# A nanobody against a RelE/ParE family toxin

A lysine sits between leucines on one helix of the target, placing a flexible positive charge amid hydrophobic side chains. The target is a bacterial RelE/ParE family toxin from a type II toxin-antitoxin system, and the binder was a 121-residue nanobody. All structures and outcomes here were computed rather than measured, so every statement about binding is a prediction drawn from a modeled interface.

Target sequence: MPSSFRMSAKAVEDLKLIGLFMLQRWGRDQRNTYLHKLDESFHLLSEQPFSGAVCDDIRRGYRVYHVGRHLIFYRLVASRVEIIRILHERMNVEGQMGDSKGR

Starting nanobody: QVQLVETGGGSVQAGDSLTLSCAASERTSNFFAMGWYRQVPGKEREPVAALYGFISYTNYADSVEGRFTISRDNAKNTMYLRMSSLKPEDTAVYYCAAEEDLDYSSEFTYWGQGTQVTVSS

Predicted starting complex, target first:
């Protein structure tokens, strides 16, 4: 069965880096708990795709959902949620999105 | 060192089903990600399917979505690729791959030796 949402390659990389940071800083149990929280949010968004705030000022058509210390940036493509990036709430979001010219 | 061994390849007719297995020498619950890749001679290895063990996410190449199913049985330390409605263009060598939690790189770290799948018209 295909997943109810998709993740971009950069979002998968973001998730890996978050997991590594959590593992190194607080250990396996805390990493697993936090990744589970992110997973619950991905599924929530797949069922309720308008839960995140519109953030057209960053990228047209994107929405953002805050979970823990991270922002989930996503969009809808053919009614399926696509997770674009998972960025720490204190990061420079425009610099991290990879296309700061509004595409 | 993690070792991955593919089995289940073979020759089948178009429309048939085939299930590949990837046995791991270590607990599959320890992998951040596992996946299947395939390679046709003269072409680059391409991703087929992946699963991410700490979240409930699977990903498929567009050409196989709806026909192939990746799964994992942690009790047997084995990952599977169930391939249905096989087409001649699915003919390739299939590789399993894994990324360990502590070996954090941008690419899968461990690879199997590959198993041939041949689909005849």
């Amino acid at each position: 069965m295909p997943s109810s949402f998709r993740m971009s390659a950069k979002a998968v990389e973001d998730l890996k880096l978050i997991g590594l940071f959590m593992l190194q800083r607080w250990g396996r149990d805390q990493r697993n708990t936090y990744l589970h929280k992110l997973d619950e949010s991905f599924h929530l968004l797949s069922e309720q795709p308008f839960s995140g705030a519109v953030c057209d000022d960053i990228r047209r058509g994107y929405r953002v959902y805050h979970v823990g210390r991270h922002l989930i940036f996503y969009r809808l493509v053919a009614s399926r949620v696509e997770i674009i990036r998972i960025l720490h709430e204190r990061m420079n979001v425009e610099g991290q999105m990879g296309d700061s010219k509004g595409r | 060192q993690v070792q991955l061994v593919e089995t289940g390849g073979g020759s089948v007719q178009a429309g048939d089903s085939l299930t590949l297995s990837c046995a791991a020498s270590e607990r599959t619950s320890n992998f951040f990600a596992m996946g299947w890749y395939r390679q046709v001679p003269g072409k680059e290895r391409e991703p087929v399917a992946a699963l991410y063990g700490f979240i409930s996410y699977t990903n498929y190449a567009d050409s196989v979505e709806g026909r192939f199913t990746i799964s994992r049985d942690n009790a047997k330390n084995t990952m599977y690729l169930r391939m249905s409605s096989l087409k001649p263009e699915d003919t390739a060598v299939y590789y399993c791959a894994a990324e360990e939690d502590l070996d954090y790189s941008s690419e899968f770290t461990y690879w199997g030796q590959g198993t041939q799948v041949t689909v005849s018209s």

Numbering runs sequentially along each chain, not by an antibody scheme. In the starting model, the nanobody's CDR1 and CDR3 loops met that lysine, the target's Lys16. CDR2 stretched from the target's helices to its N-terminal segment, which also touched the framework. Each design was built on the running best and compared with it. Residues belong to the nanobody unless assigned to the target.

## CDR2 and the helical face

The first design carried threonine in place of Ser56, a CDR2 residue that hydrogen-bonded to the target's Asp39 through both backbone and side chain. Predicted binding was essentially unchanged, and the starting nanobody remained the running best. Threonine, which retains a hydroxyl, kept those bonds and added one to the target's His43 without evident benefit.

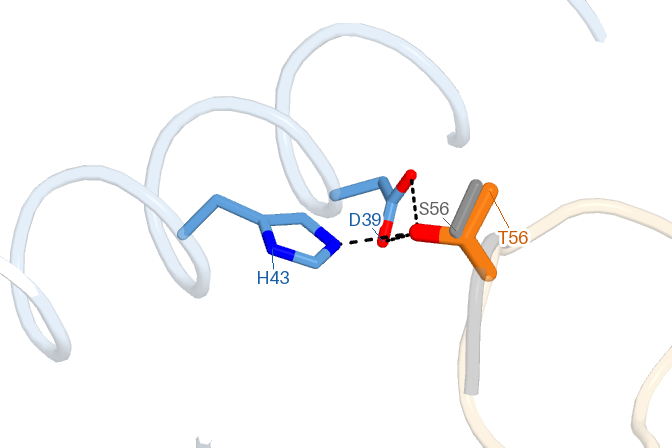
Threonine in place of Ser56 beside target Asp39 and His43, with the old side chain gray, the new one orange and target residues blue. Here and below, any dashes link polar atoms that lie close in one sampled model; the text counts only contacts that most of the models share.

Arginine in place of Ile55 was paired with tyrosine in place of Glu99. The isoleucine had packed against the target's Leu15, Leu35 and Asp39, while the CDR3 glutamate formed a salt bridge with target Lys16. This design underperformed severely in silico and could not be placed reliably on the target. Putting a charge against leucines and removing a salt bridge were both plausible causes.

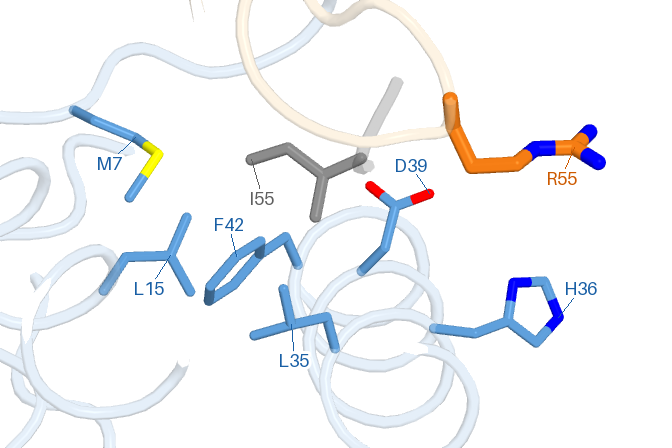
Arginine in place of Ile55, laid onto the earlier pose, with target Met7, Leu15, Leu35, His36, Asp39 and Phe42.

Isoleucine in place of Gly53 altered a CDR2 position that had no consistent contact with the target. The result was a better predicted binder and became the running best. Ile53 made no lasting contact either, but the backbone of Ser105 gained a hydrogen bond to target Lys16. The effect was probably indirect, perhaps through restricting a flexible loop.

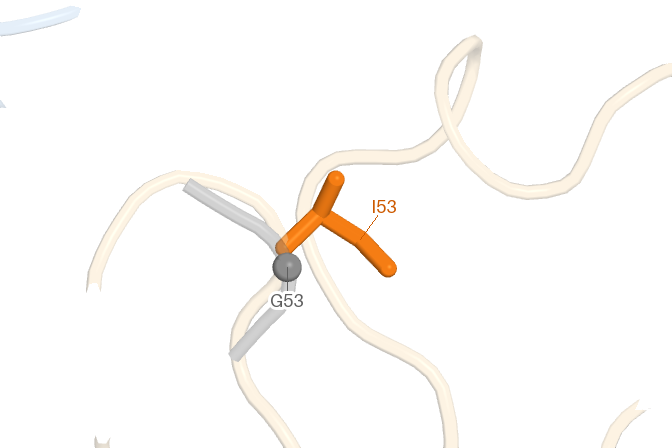
Isoleucine in place of Gly53, with no target residue near enough to draw.

## CDR3 and its surroundings

In CDR3, arginine in place of Ser106 replaced a residue that only grazed target Lys16. The design performed about as well in silico and was not retained. Arginine brushed the target's Glu13 and Lys16 but formed no salt bridge, suggesting that it stayed at the margin of the site.

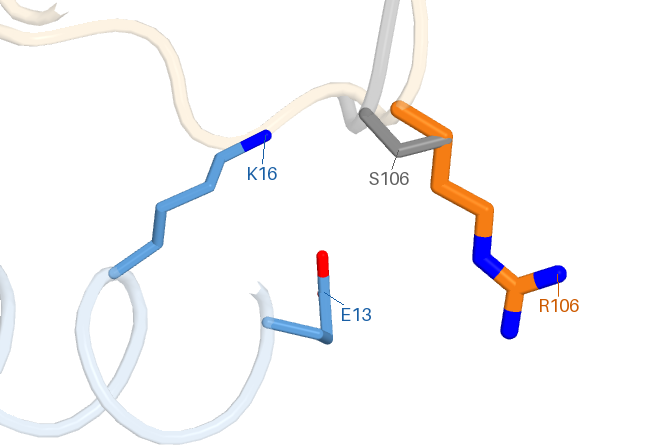
Arginine in place of Ser106, near target Glu13 and Lys16.

Another design combined glycine in place of both Glu99 and Asp101 with tryptophan in place of Tyr104. Glu99 had packed against and formed a salt bridge with target Lys16, Asp101 had paired with target Arg28 and Arg31, and Tyr104 had rested on target Leu20. These mutations were predicted to weaken binding. None of the new residues held a contact, and Ser105 lost its bond to the lysine. Asn30 gained a hydrogen bond to target Arg28 and Phe32 packed on target Leu15 and Leu35, but this apparently did not offset the loosening of CDR3.

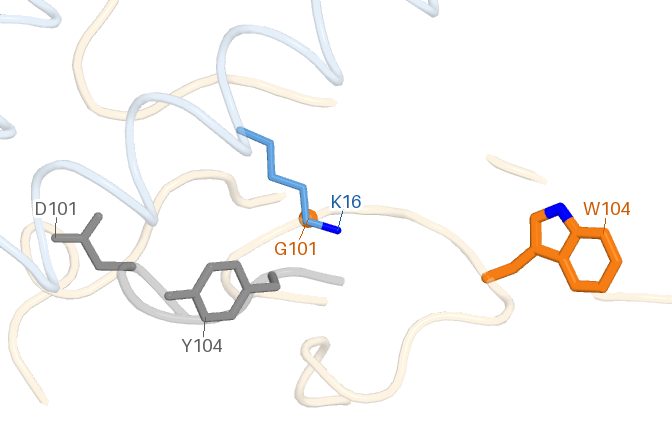
Tryptophan in place of Tyr104 and glycine in place of Asp101 near target Lys16, with the old binder laid onto the new pose.

Threonine in place of Ser56 returned, now with proline in place of Glu100 and threonine in place of Ser106. Ser56 had hydrogen-bonded to target Asp39 and His43, Glu100 had no regular partner, and Ser106 lay lightly against target Lys16. The combination outperformed the running best in silico and replaced it.

Thr56 kept the bonds and packed on the histidine, while Pro100 and Thr106 made no stable contact. Leu102 settled against target Lys16 and Leu20, as Tyr104 left that leucine and Ser105 lost its bond to the lysine. Proline may have favored a different CDR3 shape, although no mutation could be credited individually.

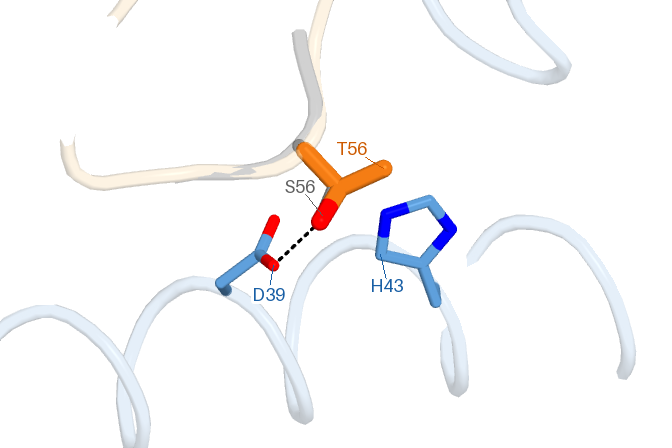
Threonine in place of Ser56, with target Asp39 and His43.

Alanine in place of Asp101 changed the CDR3 residue that formed a salt bridge with target Arg31. The mutation was predicted to strengthen binding and was carried forward. Alanine only skimmed the target's Lys16, Leu20 and Arg31, but new contacts appeared elsewhere: the Pro100 backbone bonded to target Lys16, Thr56 bonded to target His43, and Phe32 packed on target Val12. Tyr60, Asp62 and Leu102 lost contacts with the target's Pro2, Arg6 and Lys16, respectively. The salt bridge may have been worth less than the repositioning its removal allowed.

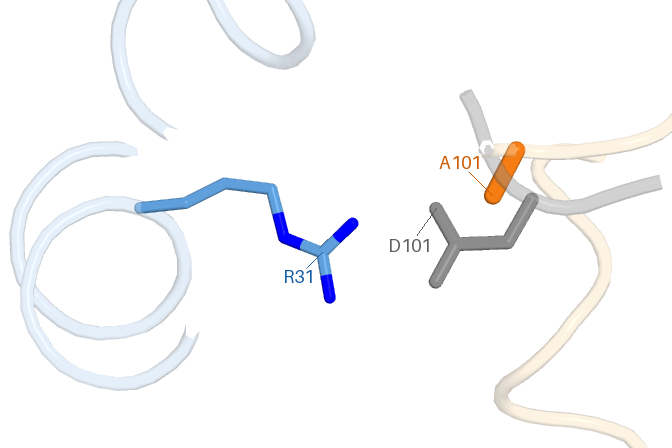
Alanine in place of Asp101, beside target Arg31.

Serine in place of Thr109 fell at a CDR3 position with no sustained target contact. It left predicted binding about level, and the running best stood. The serine also stayed clear of the target, consistent with a position outside the interface.

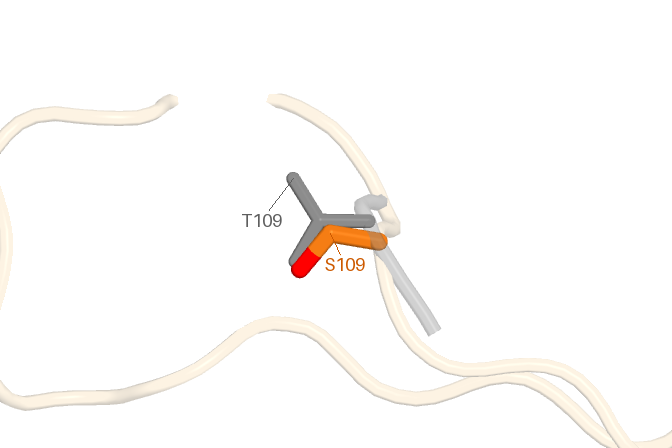
Serine in place of Thr109, with no target residue within drawing range.

## The CDR1 and CDR2 contact surface

Proline in place of Phe32 was combined with tyrosine in place of Phe54. In CDR1, Phe32 had packed on the target's Val12, Leu15 and Lys16; in CDR2, Phe54 had packed on the target's Arg31, Asn32 and Leu35. The design was a far poorer predicted binder, with no dependable pose. Losing one ring and adding a hydroxyl to the other could each have disturbed the hydrophobic packing.

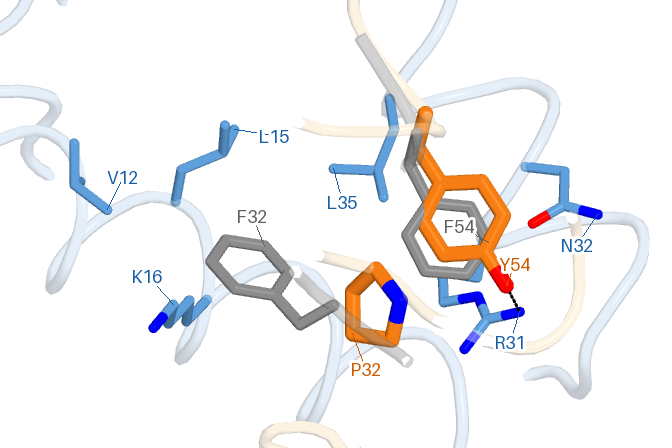
Tyrosine in place of Phe54 and proline in place of Phe32, with target Val12, Leu15, Lys16, Arg31, Asn32 and Leu35.

Tyrosine in place of Phe32 added just a hydroxyl to the ring lying against target Val12, Leu15 and Lys16. It was predicted to weaken binding sharply. Tyrosine hydrogen-bonded to the backbone of target Val12 and Lys16 but packed only on the lysine. Pro100 and Asp103 lost their backbone bonds to that lysine, and Asp103 also lost its salt bridge. Accommodating the hydroxyl apparently cost both nonpolar packing and much of CDR3's hold.

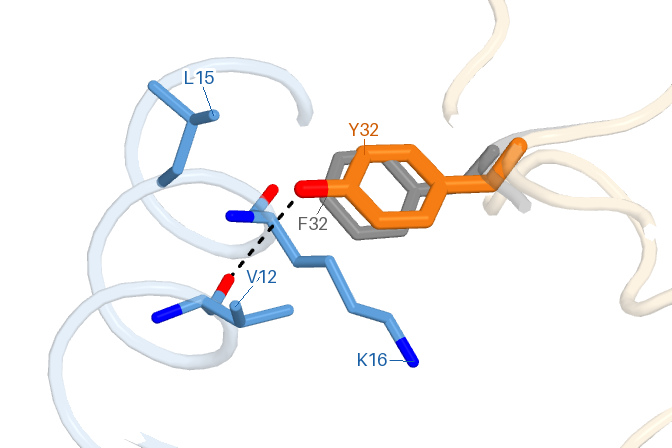
Tyrosine in place of Phe32, with target Val12, Leu15 and Lys16.

Aspartate in place of Asn30, tyrosine in place of Thr56 and isoleucine in place of Thr58 were introduced together. Asn30 had no persistent contact, Thr56 hydrogen-bonded to target Asp39 and His43, and Thr58 bonded to target Ser3. In silico, the design underperformed by a wide margin and yielded no trustworthy complex. Exchanging small hydrogen-bonding residues for bulkier ones may have unseated CDR2.

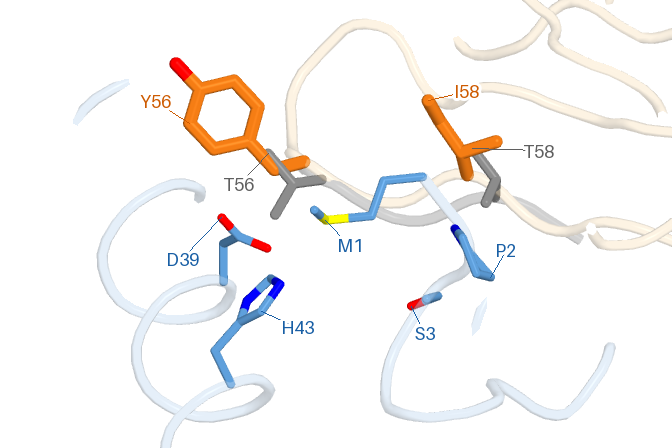
Tyrosine in place of Thr56 and isoleucine in place of Thr58, with target Met1, Pro2, Ser3, Asp39 and His43.

A further design had proline in place of Tyr57, methionine in place of Thr58 and glutamate in place of Asp103. Tyr57 had lain along the target's Ser3, Phe5, Arg6 and Met7, hydrogen-bonding to the methionine's backbone. Thr58 had bonded to target Ser3, and Asp103 held target Lys16 by a backbone bond and a salt bridge. Predicted binding was much weaker, and the pose was uncertain. Loss of the broad tyrosine contact was a likely contributor, though it was not tested alone.

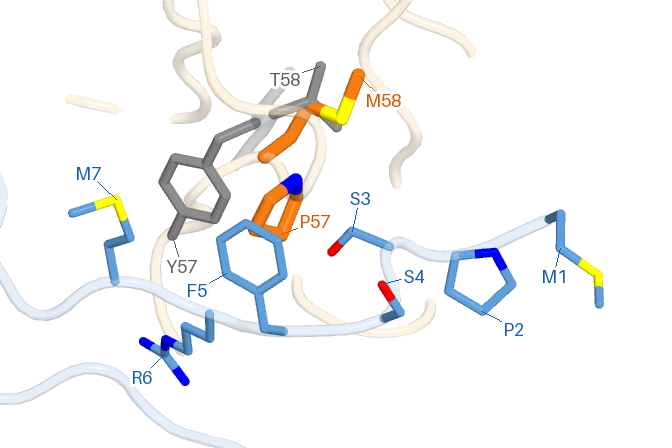
Proline in place of Tyr57 and methionine in place of Thr58, along target Met1 through Met7.

Arginine in place of Tyr52 accompanied isoleucine in place of Phe54. These CDR2 rings had covered target Val12 and target Arg31, Asn32 and Leu35, respectively. A much poorer predicted binder resulted, again without a credible pose. A charge beside valine, a smaller side chain against the helix, or both may have been responsible.

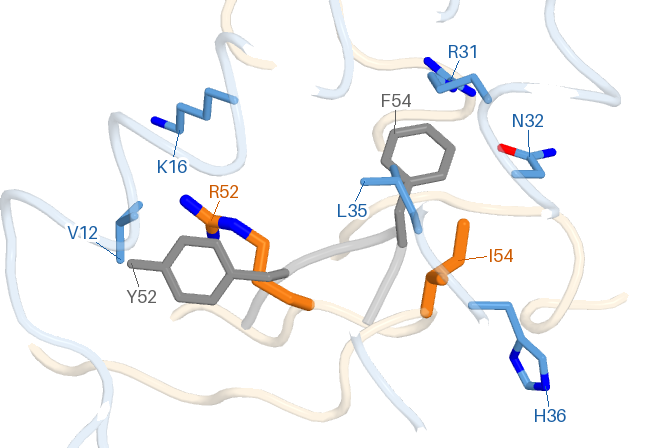
Isoleucine in place of Phe54 and arginine in place of Tyr52, with target Val12, Lys16, Arg31, Asn32, Leu35 and His36.

## The loops around target Lys16 and Asp39

Threonine in place of Asp103 and arginine in place of Tyr104 changed adjacent CDR3 residues. The aspartate had made a backbone bond and salt bridge to target Lys16, while the tyrosine packed on target Leu17 and Leu20 and hydrogen-bonded to target Gln24. The pair outperformed the running best in silico and was kept.

Thr103 bonded to the lysine through backbone and side chain, and Arg104 packed on target Leu17. Thr106 now packed against the lysine, while Phe54 left target Asn32. Neutral groups may have fitted around the lysine better, but the two mutations' effects were not separated.

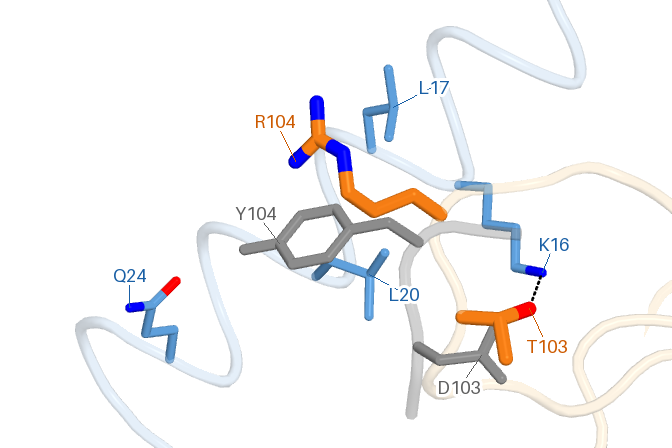
Arginine in place of Tyr104 and threonine in place of Asp103, with target Lys16, Leu17, Leu20 and Gln24.

In CDR2, glycine in place of Phe54 came with asparagine in place of Thr56 and tyrosine in place of Thr58. Phe54 had packed on target Arg31 and Leu35, Thr56 had bonded to target Asp39 and His43, and Thr58 by then scarcely reached target Ser3. Together they were predicted to weaken binding greatly. Gly54 made only glancing contacts, Asn56 kept just the backbone bond to target Asp39, and the Tyr58 backbone bonded to target Ser3. Glu65 lost its salt bridge to target Arg80, and Glu99 its packing on target Lys16. Removing the ring and the position 56 hydroxyl probably loosened the wider interface.

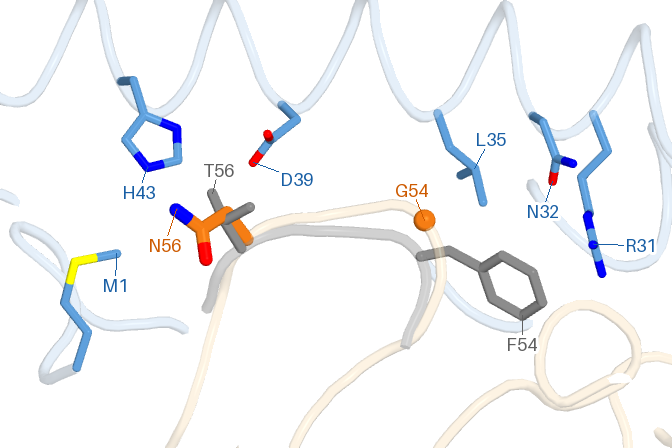
Asparagine in place of Thr56 and glycine in place of Phe54, with target Met1, Arg31, Asn32, Leu35, Asp39 and His43.

Glutamine in place of Pro100, aspartate in place of Thr103 and glycine in place of Ser105 altered residues whose backbones all bonded to target Lys16, as did the Thr103 side chain. This design underperformed in silico. The backbone bonds survived, but the aspartate neither replaced the threonine's side-chain bond nor formed a salt bridge. Greater loop flexibility from glutamine and glycine may also have contributed.

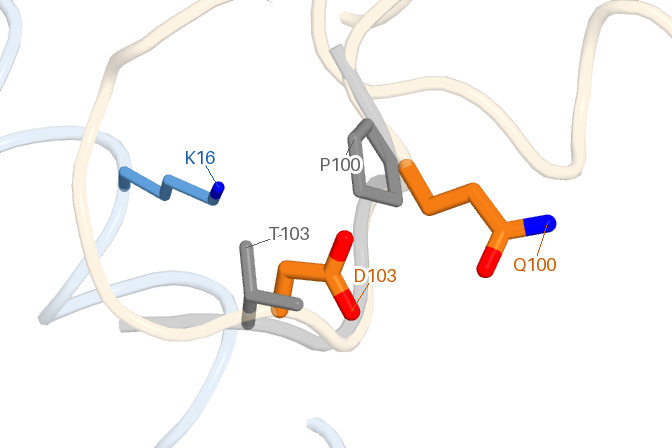
Aspartate in place of Thr103 and glutamine in place of Pro100, around target Lys16.

Phenylalanine in place of Thr28 changed a CDR1 residue that did not engage the target. The design was a comparable predicted binder and was not adopted. The ring found no partner, and renewed hydrogen bonds between Thr58 and target Ser3 brought no clear advantage.

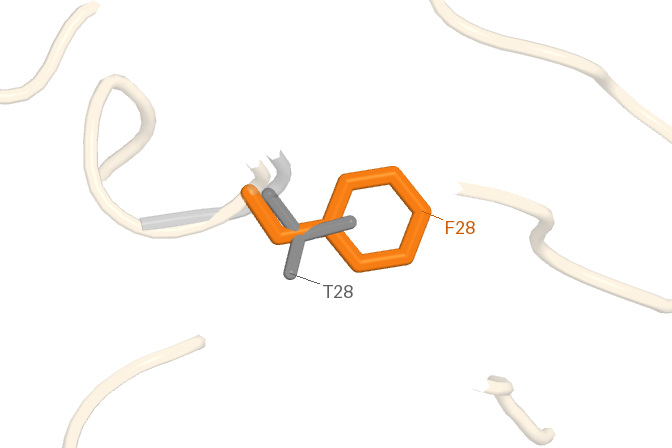
Phenylalanine in place of Thr28, with no target residue close enough to show.

Valine in place of Ala101 enlarged a side chain in faint contact with target Lys16 and Leu20. Predicted binding hardly moved, so alanine stayed. Valine touched those residues and target Arg31 only lightly, suggesting room for a small nonpolar group but little to pack against.

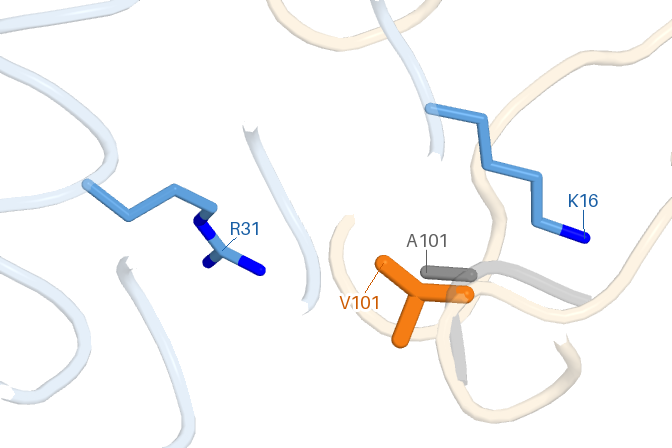
Valine in place of Ala101, near target Lys16 and Arg31.

Tyrosine in place of Ser29 was joined by proline in place of Thr56. Ser29, in CDR1, had no steady partner, whereas Thr56 hydrogen-bonded to target Asp39 and His43. The design was a poorer predicted binder. Tyr29 stayed off the target, and Pro56 merely packed on the aspartate. Thr103 lost its side-chain bond to target Lys16, and Thr106 its packing there. Proline has neither a backbone NH nor a hydroxyl to donate a hydrogen bond, making it the likelier cause.

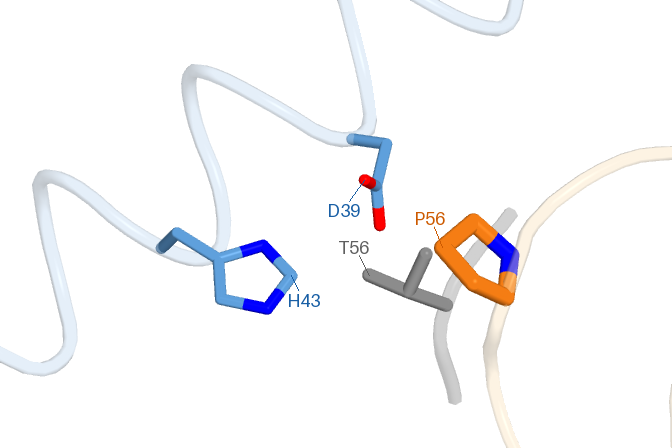
Proline in place of Thr56, with target Asp39 and His43.

## The complete interface

The best design overall was the one that introduced Thr103 and Arg104, and it also carried Ile53, Thr56, Pro100, Ala101 and Thr106. It far outperformed the starting nanobody in silico, and its interface was modeled with confidence.

Final nanobody: QVQLVETGGGSVQAGDSLTLSCAASERTSNFFAMGWYRQVPGKEREPVAALYIFITYTNYADSVEGRFTISRDNAKNTMYLRMSSLKPEDTAVYYCAAEPALTRSTEFTYWGQGTQVTVSS

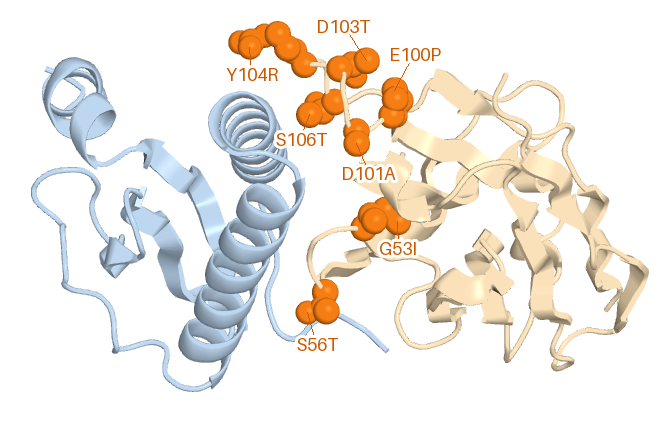
The final complex, with the target pale blue, the nanobody pale orange and side chains that differ from the start as orange spheres.

The predictions favor a CDR3 wrapped around target Lys16, with a salt bridge from Glu99, backbone hydrogen bonds from Pro100, Thr103 and Ser105, a hydroxyl at 103 and packing from Thr106. They favor a small nonpolar residue over aspartate at 101, and isoleucine over glycine at 53, although neither packed firmly on the target.

On the target's helices, they favor phenylalanine at 32 against Val12, Leu15 and Lys16, supported by the nanobody's Tyr52, Phe54 and Ile55. Target Asp39 appears to want a backbone NH and a small hydroxyl side chain at 56, while Tyr57 and Glu65 hold the target's N-terminal segment. Apart from position 32, the case for these residues rests largely on modeled contacts and combined mutations.

The predictions disfavor a hydroxyl on the ring at 32 and, less certainly, charges in the hydrophobic patch, smaller residues at 54 or 57, proline or bulk at 56, and added glycines in CDR3.